Interviewer: The target is the glucose-subfamily PTS system IIA component from the Terrabacteria group.

Target sequence: MGLLDFLKKQSADEKNVVPQSVHVQEEKLTVFAPATGRGVALADVPDPVFSGGVLGEGYGIWPDEGIIYAPVSGVISATTPTMHALGLTSKDGLEILIHVGVDTVEMRGDGFTSFVKQNEEVKAGQPLMSFDLKKIHAAKHPEVIIIAVTNTSELSGVTPVEPAEKIEAGAPILRVSEQTAGE

Starting minibinder: EEEERRLVEEAWAGLFPDPHAAAVYYVKKAMTKGFKLYANILYADFLLMLRLRGDTEGIEELEKAWRELIASQ

Folding the sequences together gives this model.
Amino acid sequence: MGLLDFLKKQSADEKNVVPQSVHVQEEKLTVFAPATGRGVALADVPDPVFSGGVLGEGYGIWPDEGIIYAPVSGVISATTPTMHALGLTSKDGLEILIHVGVDTVEMRGDGFTSFVKQNEEVKAGQPLMSFDLKKIHAAKHPEVIIIAVTNTSELSGVTPVEPAEKIEAGAPILRVSEQTAGE
Amino acid sequence: EEEERRLVEEAWAGLFPDPHAAAVYYVKKAMTKGFKLYANILYADFLLMLRLRGDTEGIEELEKAWRELIASQ
């Protein structure tokens, strides 16, 4: 085994390391932070599609760390070949899109590693993927994590938690009302 | 399942070389096949790719198609 083989193995092993879950105190119809960092209102995210609310109500997090944790318990209902975005369907019927960075589909998967597959069942706080903050920054893309409830129009309301300088992964960020049926 | 995976692979293959030609077709296909989250991801990423290319006609066509799709829900 030569030096190049050793370096390849070391790199592959790093990609296969799955971080530990964070603890989530689960609540009905609640979306939890998929990342640790500085919280911002969706309207302040530098992406007009998301910030304009076209894909639903949501939240932004400028991350301190390159790990995405499940914001809900449910099923991975969308994965992308470029691994920069994930879709989840919660046990409560929420449709959640997580998009890592702005324009990062252009990176074609460079710097992104998925820990999950399509149709996999996940628990809130479970690690879903990792991303390389340095590569996103070097590619000159904003690193903000964008969270959207894409079925907002089918719900009675989606209310963001007030943004803060530090949001811990697993803290609540969006609270959702049921569509009229329990009110 | 096999249809969903094929759609995703085809859509991503179209994203990079010619997002204008691919955008409306794959977003509509995903939505009409019931792959709603994929439709949302494709919409966001195709708009981003069209914006990066300065393709204002492609953006307008895709936004119009999206409004029609949402209105039919």

Designer: All structures and binding effects here are computed, not measured.

Interviewer: The first step changes binder tryptophan 12 to tyrosine. In helix 1, the tryptophan lies against target Thr80, Pro81 and Thr82, hydrogen bonding to Thr82. What happens?

Designer: Predicted binding is stronger, and this becomes the current lead. Tyr12 keeps target Thr80 and Pro81 but trades Thr82 for His84 and Val105, so the smaller ring may fit better. Binder Glu4 also gains a hydrogen bond to target Gln118, and binder Leu15 reaches Val105.

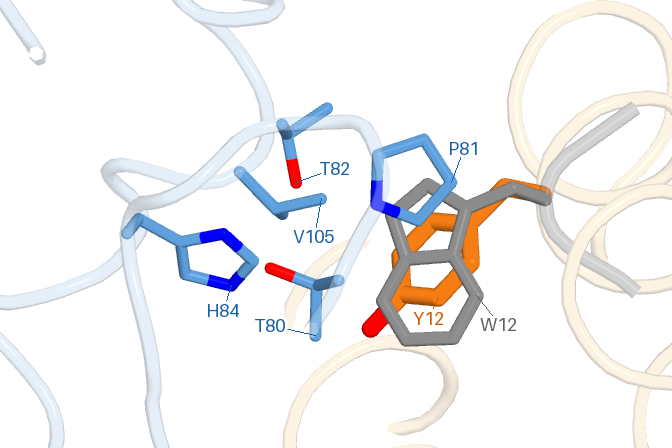
Tryptophan 12 to tyrosine near target Thr80, Pro81, Thr82, His84 and Val105, with the old side chain gray, the new orange and target residues blue. Each close-up shows one of several predicted models, with close polar atoms joined by dashes; only those that persist from model to model count as bonds in the text.

Interviewer: What about leucine 15 to methionine with leucine 47 to histidine? The leucines touch target Val105 and Val49, respectively.

Designer: The pair strengthens predicted binding, and both edits are kept. Met15 only grazes Val105, while His47 stays against Val49. Binder Arg51 gains a salt bridge to target Asp47, and binder Val8 leaves target Pro81. The bridge may help, but neither edit can be credited alone.

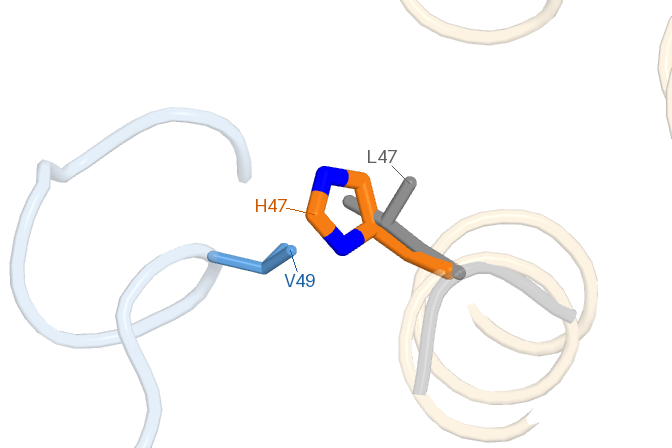
Leucine 47 to histidine beside target Val49.

Interviewer: Next come glutamate 4 to serine and leucine 37 to proline. Glu4 bonds to target Gln118, and Leu37, in helix 3, meets target Gly87 and Thr150.

Designer: Predicted binding is about the same, so the current lead stays. Ser4 hardly reaches Gln118, Pro37 sits against target Ser77, and binder Ile41 picks up target Ala85. Gains and losses may cancel.

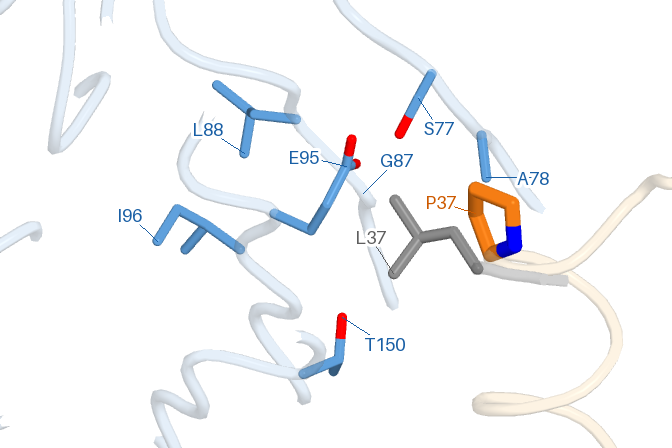
Leucine 37 to proline near target Ser77, Gly87 and Thr150.

Interviewer: And tyrosine 38 to glutamine? The tyrosine covers target Ala78, Thr79 and Gln118, hydrogen bonding to Gln118 and the Thr79 backbone.

Designer: This gives stronger predicted binding and is carried forward. Gln38 keeps Ala78 and the backbone bond but lets go of Gln118. Binder Leu37 gains target Leu88 and Leu97, and binder Ile41 gains Ala85. A slimmer side chain probably lets these neighbours settle onto the target's strands.

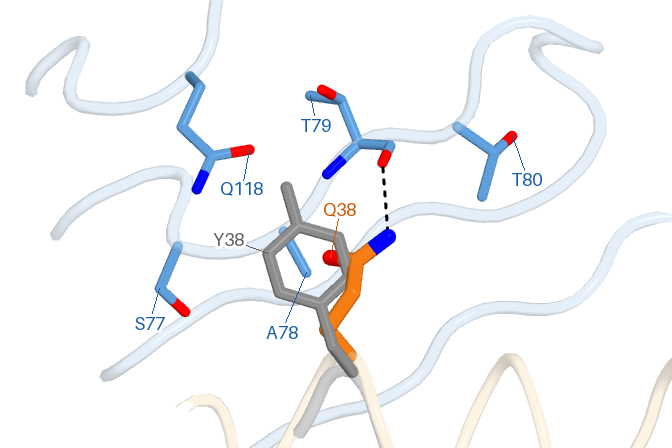
Tyrosine 38 to glutamine near target Ala78, Thr79 and Gln118.

Interviewer: Binder Leu37 now nestles among target Gly87, Leu88, Glu95, Leu97 and Thr150. How does leucine 37 to tyrosine fare?

Designer: Predicted binding is weaker, so leucine stays. Tyr37 hydrogen bonds to target Thr89 and the Leu88 backbone and reaches Ser77 and Ala78, but leaves Leu97 and Thr150. Binder Met49 also loses target Val105. The ring may be too bulky, costing more in fit than its polar contacts repay.

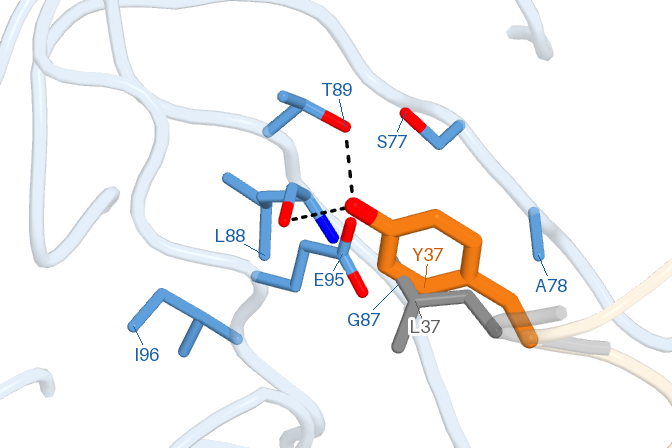
Leucine 37 to tyrosine near target Ser77, Ala78, Leu88 and Thr89.

Interviewer: What of valine 8 to serine? In the current lead, the valine is back against target Pro81.

Designer: There is little change in predicted binding, and the edit is dropped. Ser8 merely brushes target Thr79, Thr80 and Pro81, suggesting that the valine's contact matters little.

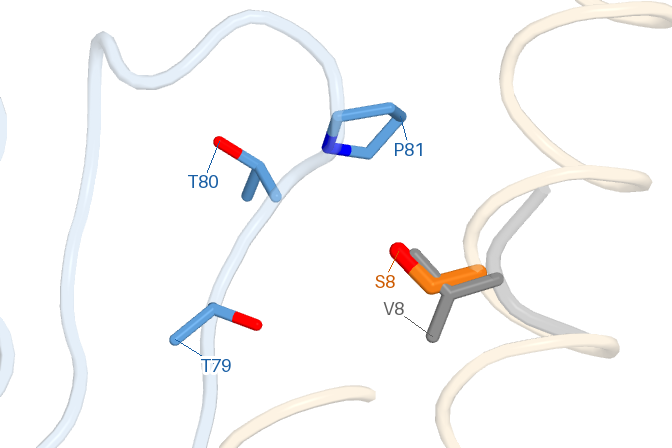
Valine 8 to serine near target Thr79, Thr80 and Pro81.

Interviewer: And phenylalanine 16 to tyrosine? That ring rests on target Thr82, Val105 and Arg108.

Designer: Predicted binding holds level, so phenylalanine remains. Tyr16 keeps Val105 and Arg108 and hydrogen bonds to the Val105 backbone, but loses Thr82, perhaps an even trade.

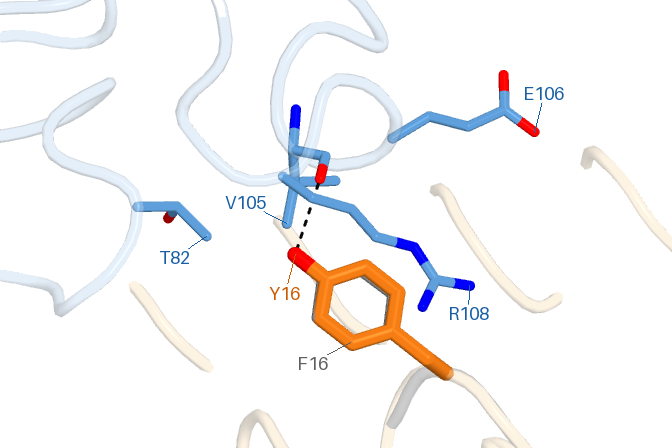
Phenylalanine 16 to tyrosine near target Thr82, Val105 and Arg108.

Interviewer: Binder Arg51 forms a salt bridge with target Asp47 and leans on Pro48. What does arginine 51 to lysine do?

Designer: It leaves predicted binding much as it was and is not kept. Lys51 loses the bridge and scarcely meets Pro48, while binder Met15 gains target Val105. That bridge seems dispensable, which tempers my earlier suggestion.

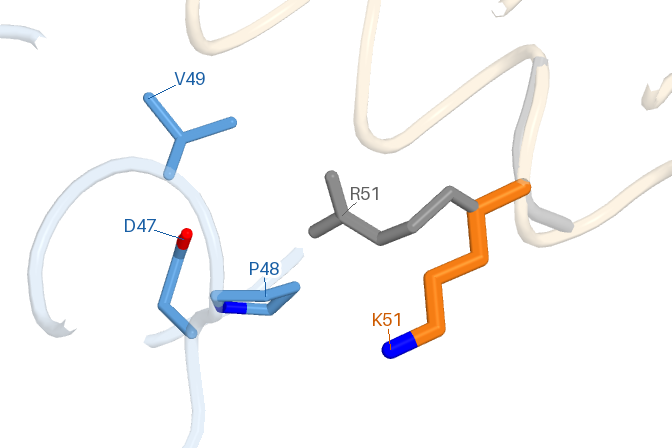
Arginine 51 to lysine near target Asp47, Pro48 and Val49.

Interviewer: Then aspartate 45 to lysine? This helix 3 aspartate hydrogen bonds to target His84 and His99 and touches Val105.

Designer: Predicted binding is far weaker, and aspartate stays. The variant cannot be placed reliably on the target, so its contacts are unknown. A short carboxylate can accept hydrogen bonds from the histidines, and a long, positive lysine probably suits neither that chemistry nor the space.

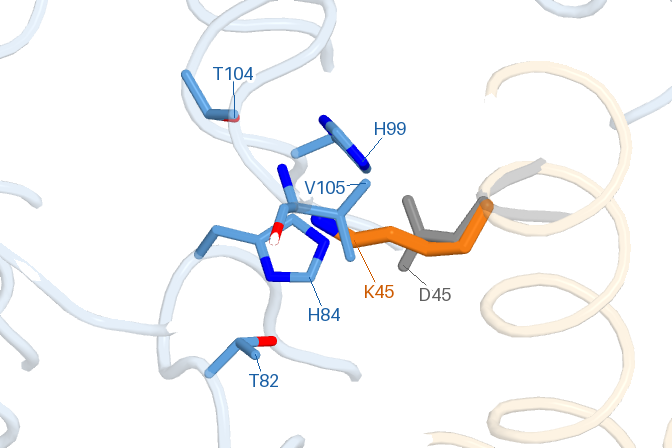
Aspartate 45 to lysine, laid onto the earlier design's pose, near target His84, His99 and Val105.

Interviewer: How about asparagine 40 to histidine, where the asparagine contacts target Leu55 and Thr150?

Designer: Predicted binding is similar, so the current lead stands. His40 meets the same residues, and its ring apparently adds nothing useful.

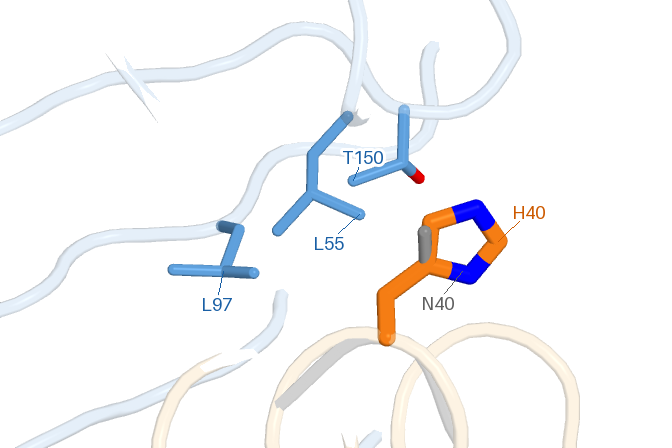
Asparagine 40 to histidine near target Leu55, Leu97 and Thr150.

Interviewer: And glutamate 4 to leucine, replacing the hydrogen bond partner of target Gln118?

Designer: Predicted binding hardly moves, and glutamate remains. Leu4 skims target Ser77 and Gln118, while binder Leu37 gains target Ile96. The lost bond is probably worth little.

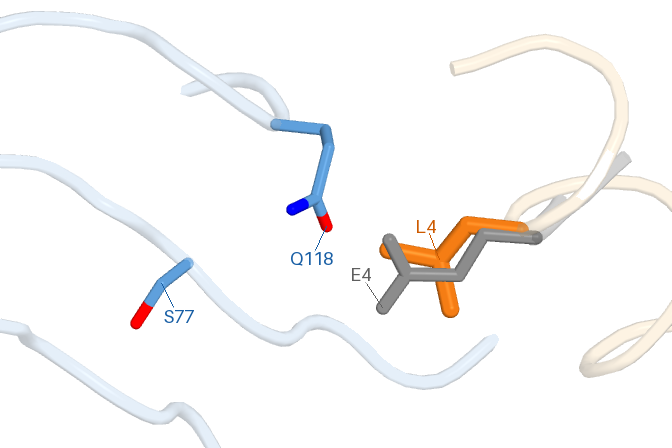
Glutamate 4 to leucine near target Ser77 and Gln118.

Interviewer: This step pairs phenylalanine 16 to tyrosine with tryptophan 66 to tyrosine. Phe16 touches target Thr82, Val105 and Arg108, and Trp66, in helix 4, touches target Leu55.

Designer: Together they make no clear difference to predicted binding, and neither is kept. Tyr16 again swaps Thr82 for the Val105 backbone bond. Tyr66 holds Leu55 and adds target Val54, which binder Tyr43 loses, so the packing may simply be redistributed.

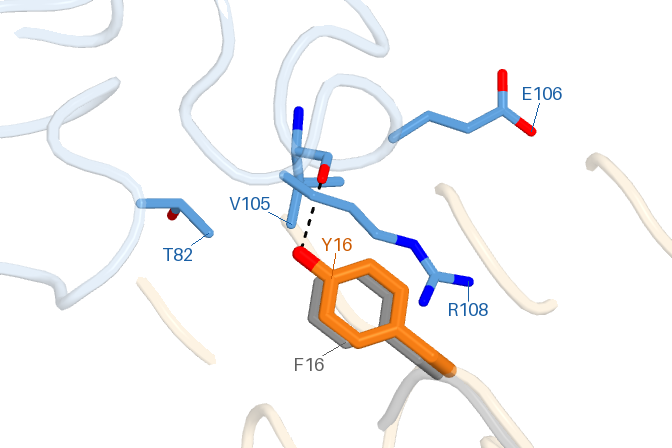
Phenylalanine 16 to tyrosine beside target Thr82, Val105, Glu106 and Arg108.

Interviewer: What about leucine 48 to serine? This helix 3 leucine lies against target Asp103.

Designer: Stronger predicted binding makes this the current lead. Ser48 hydrogen bonds to Asp103, and binder Arg51 gains a salt bridge to it. A hydroxyl likely suits that charged loop residue better than a hydrocarbon does. The gain comes even though binder Tyr12 and Ile41 lose target His84 and Ala85, respectively.

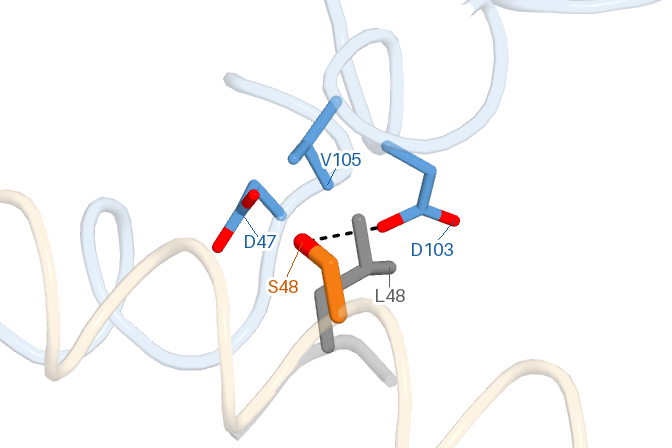
Leucine 48 to serine near target Asp47, Asp103 and Val105.

Interviewer: Now valine 24 to lysine with arginine 51 to lysine? Val24, in helix 2, has no lasting target contact. Arg51 pairs with target Asp47 and Asp103 and touches Pro48.

Designer: Predicted binding is essentially unchanged, so both are set aside. Lys24 finds no regular partner either, and Lys51 keeps only the Asp103 bridge, which may be enough.

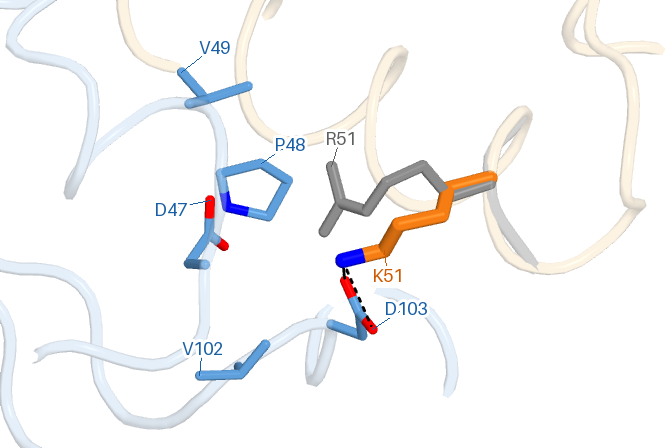
Arginine 51 to lysine near target Asp47, Pro48 and Asp103.

Interviewer: What does glutamate 4 to leucine do in this lead, where Glu4 still bonds to target Gln118?

Designer: Again predicted binding stays level, and the edit is not adopted. Leu4 only brushes target Ser77 and Gln118, and binder Leu37 adds target Ile96, consistent with a tolerant position.

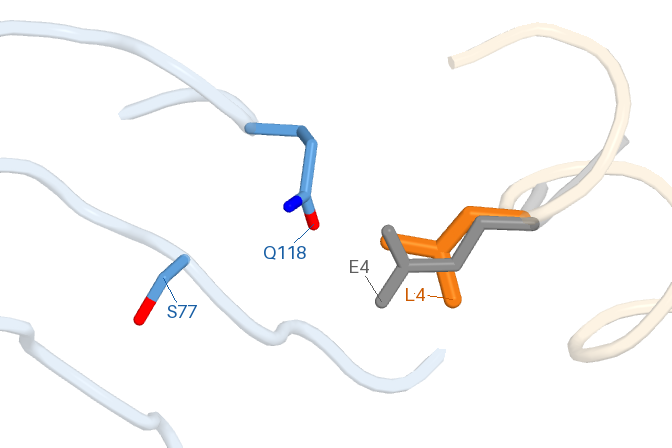
Glutamate 4 to leucine beside target Ser77 and Gln118.

Interviewer: Which design ranks best overall?

Designer: The one combining tryptophan 12 to tyrosine, leucine 15 to methionine, tyrosine 38 to glutamine, leucine 47 to histidine and leucine 48 to serine. Its predicted binding is far stronger than the start's, and its interface is modelled with confidence.

Final sequence: EEEERRLVEEAYAGMFPDPHAAAVYYVKKAMTKGFKLQANILYADFHSMLRLRGDTEGIEELEKAWRELIASQ

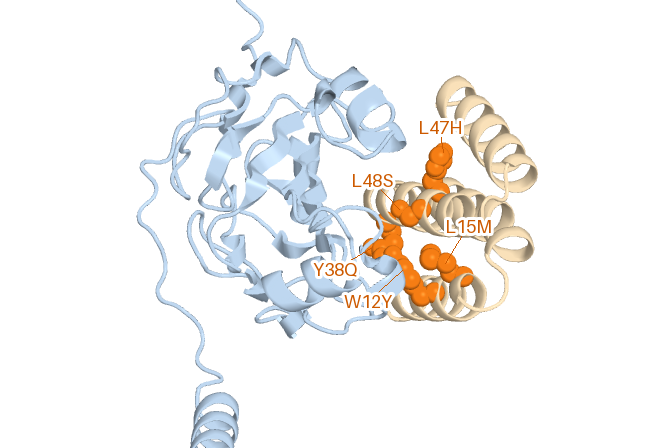
The final complex, with the target pale blue, the binder pale orange and side chains that differ from the start as orange spheres.

Interviewer: So what does this target want from a binder?

Designer: The predictions favor an interface carried by helix 3, with Asp45 bonded to target His84 and His99. They prefer a small hydrogen bond donor at binder position 48 facing target Asp103, glutamine at 38 against the target's Thr79 backbone, and a compact nonpolar residue at 37. Arginine or lysine serves at 51.

In helix 1, they favor tyrosine over tryptophan at 12 and accept phenylalanine or tyrosine at 16. Binder Ile41, Tyr43, Ala44 and Trp66 cover the target's hydrophobic Leu97, Val49, Val54, Phe50 and Leu55, though no step isolates their contributions. Binder positions 4, 8 and 40 tolerate the edits tried. The predictions argue against tyrosine at 37, leucine at 48 and, above all, lysine at 45.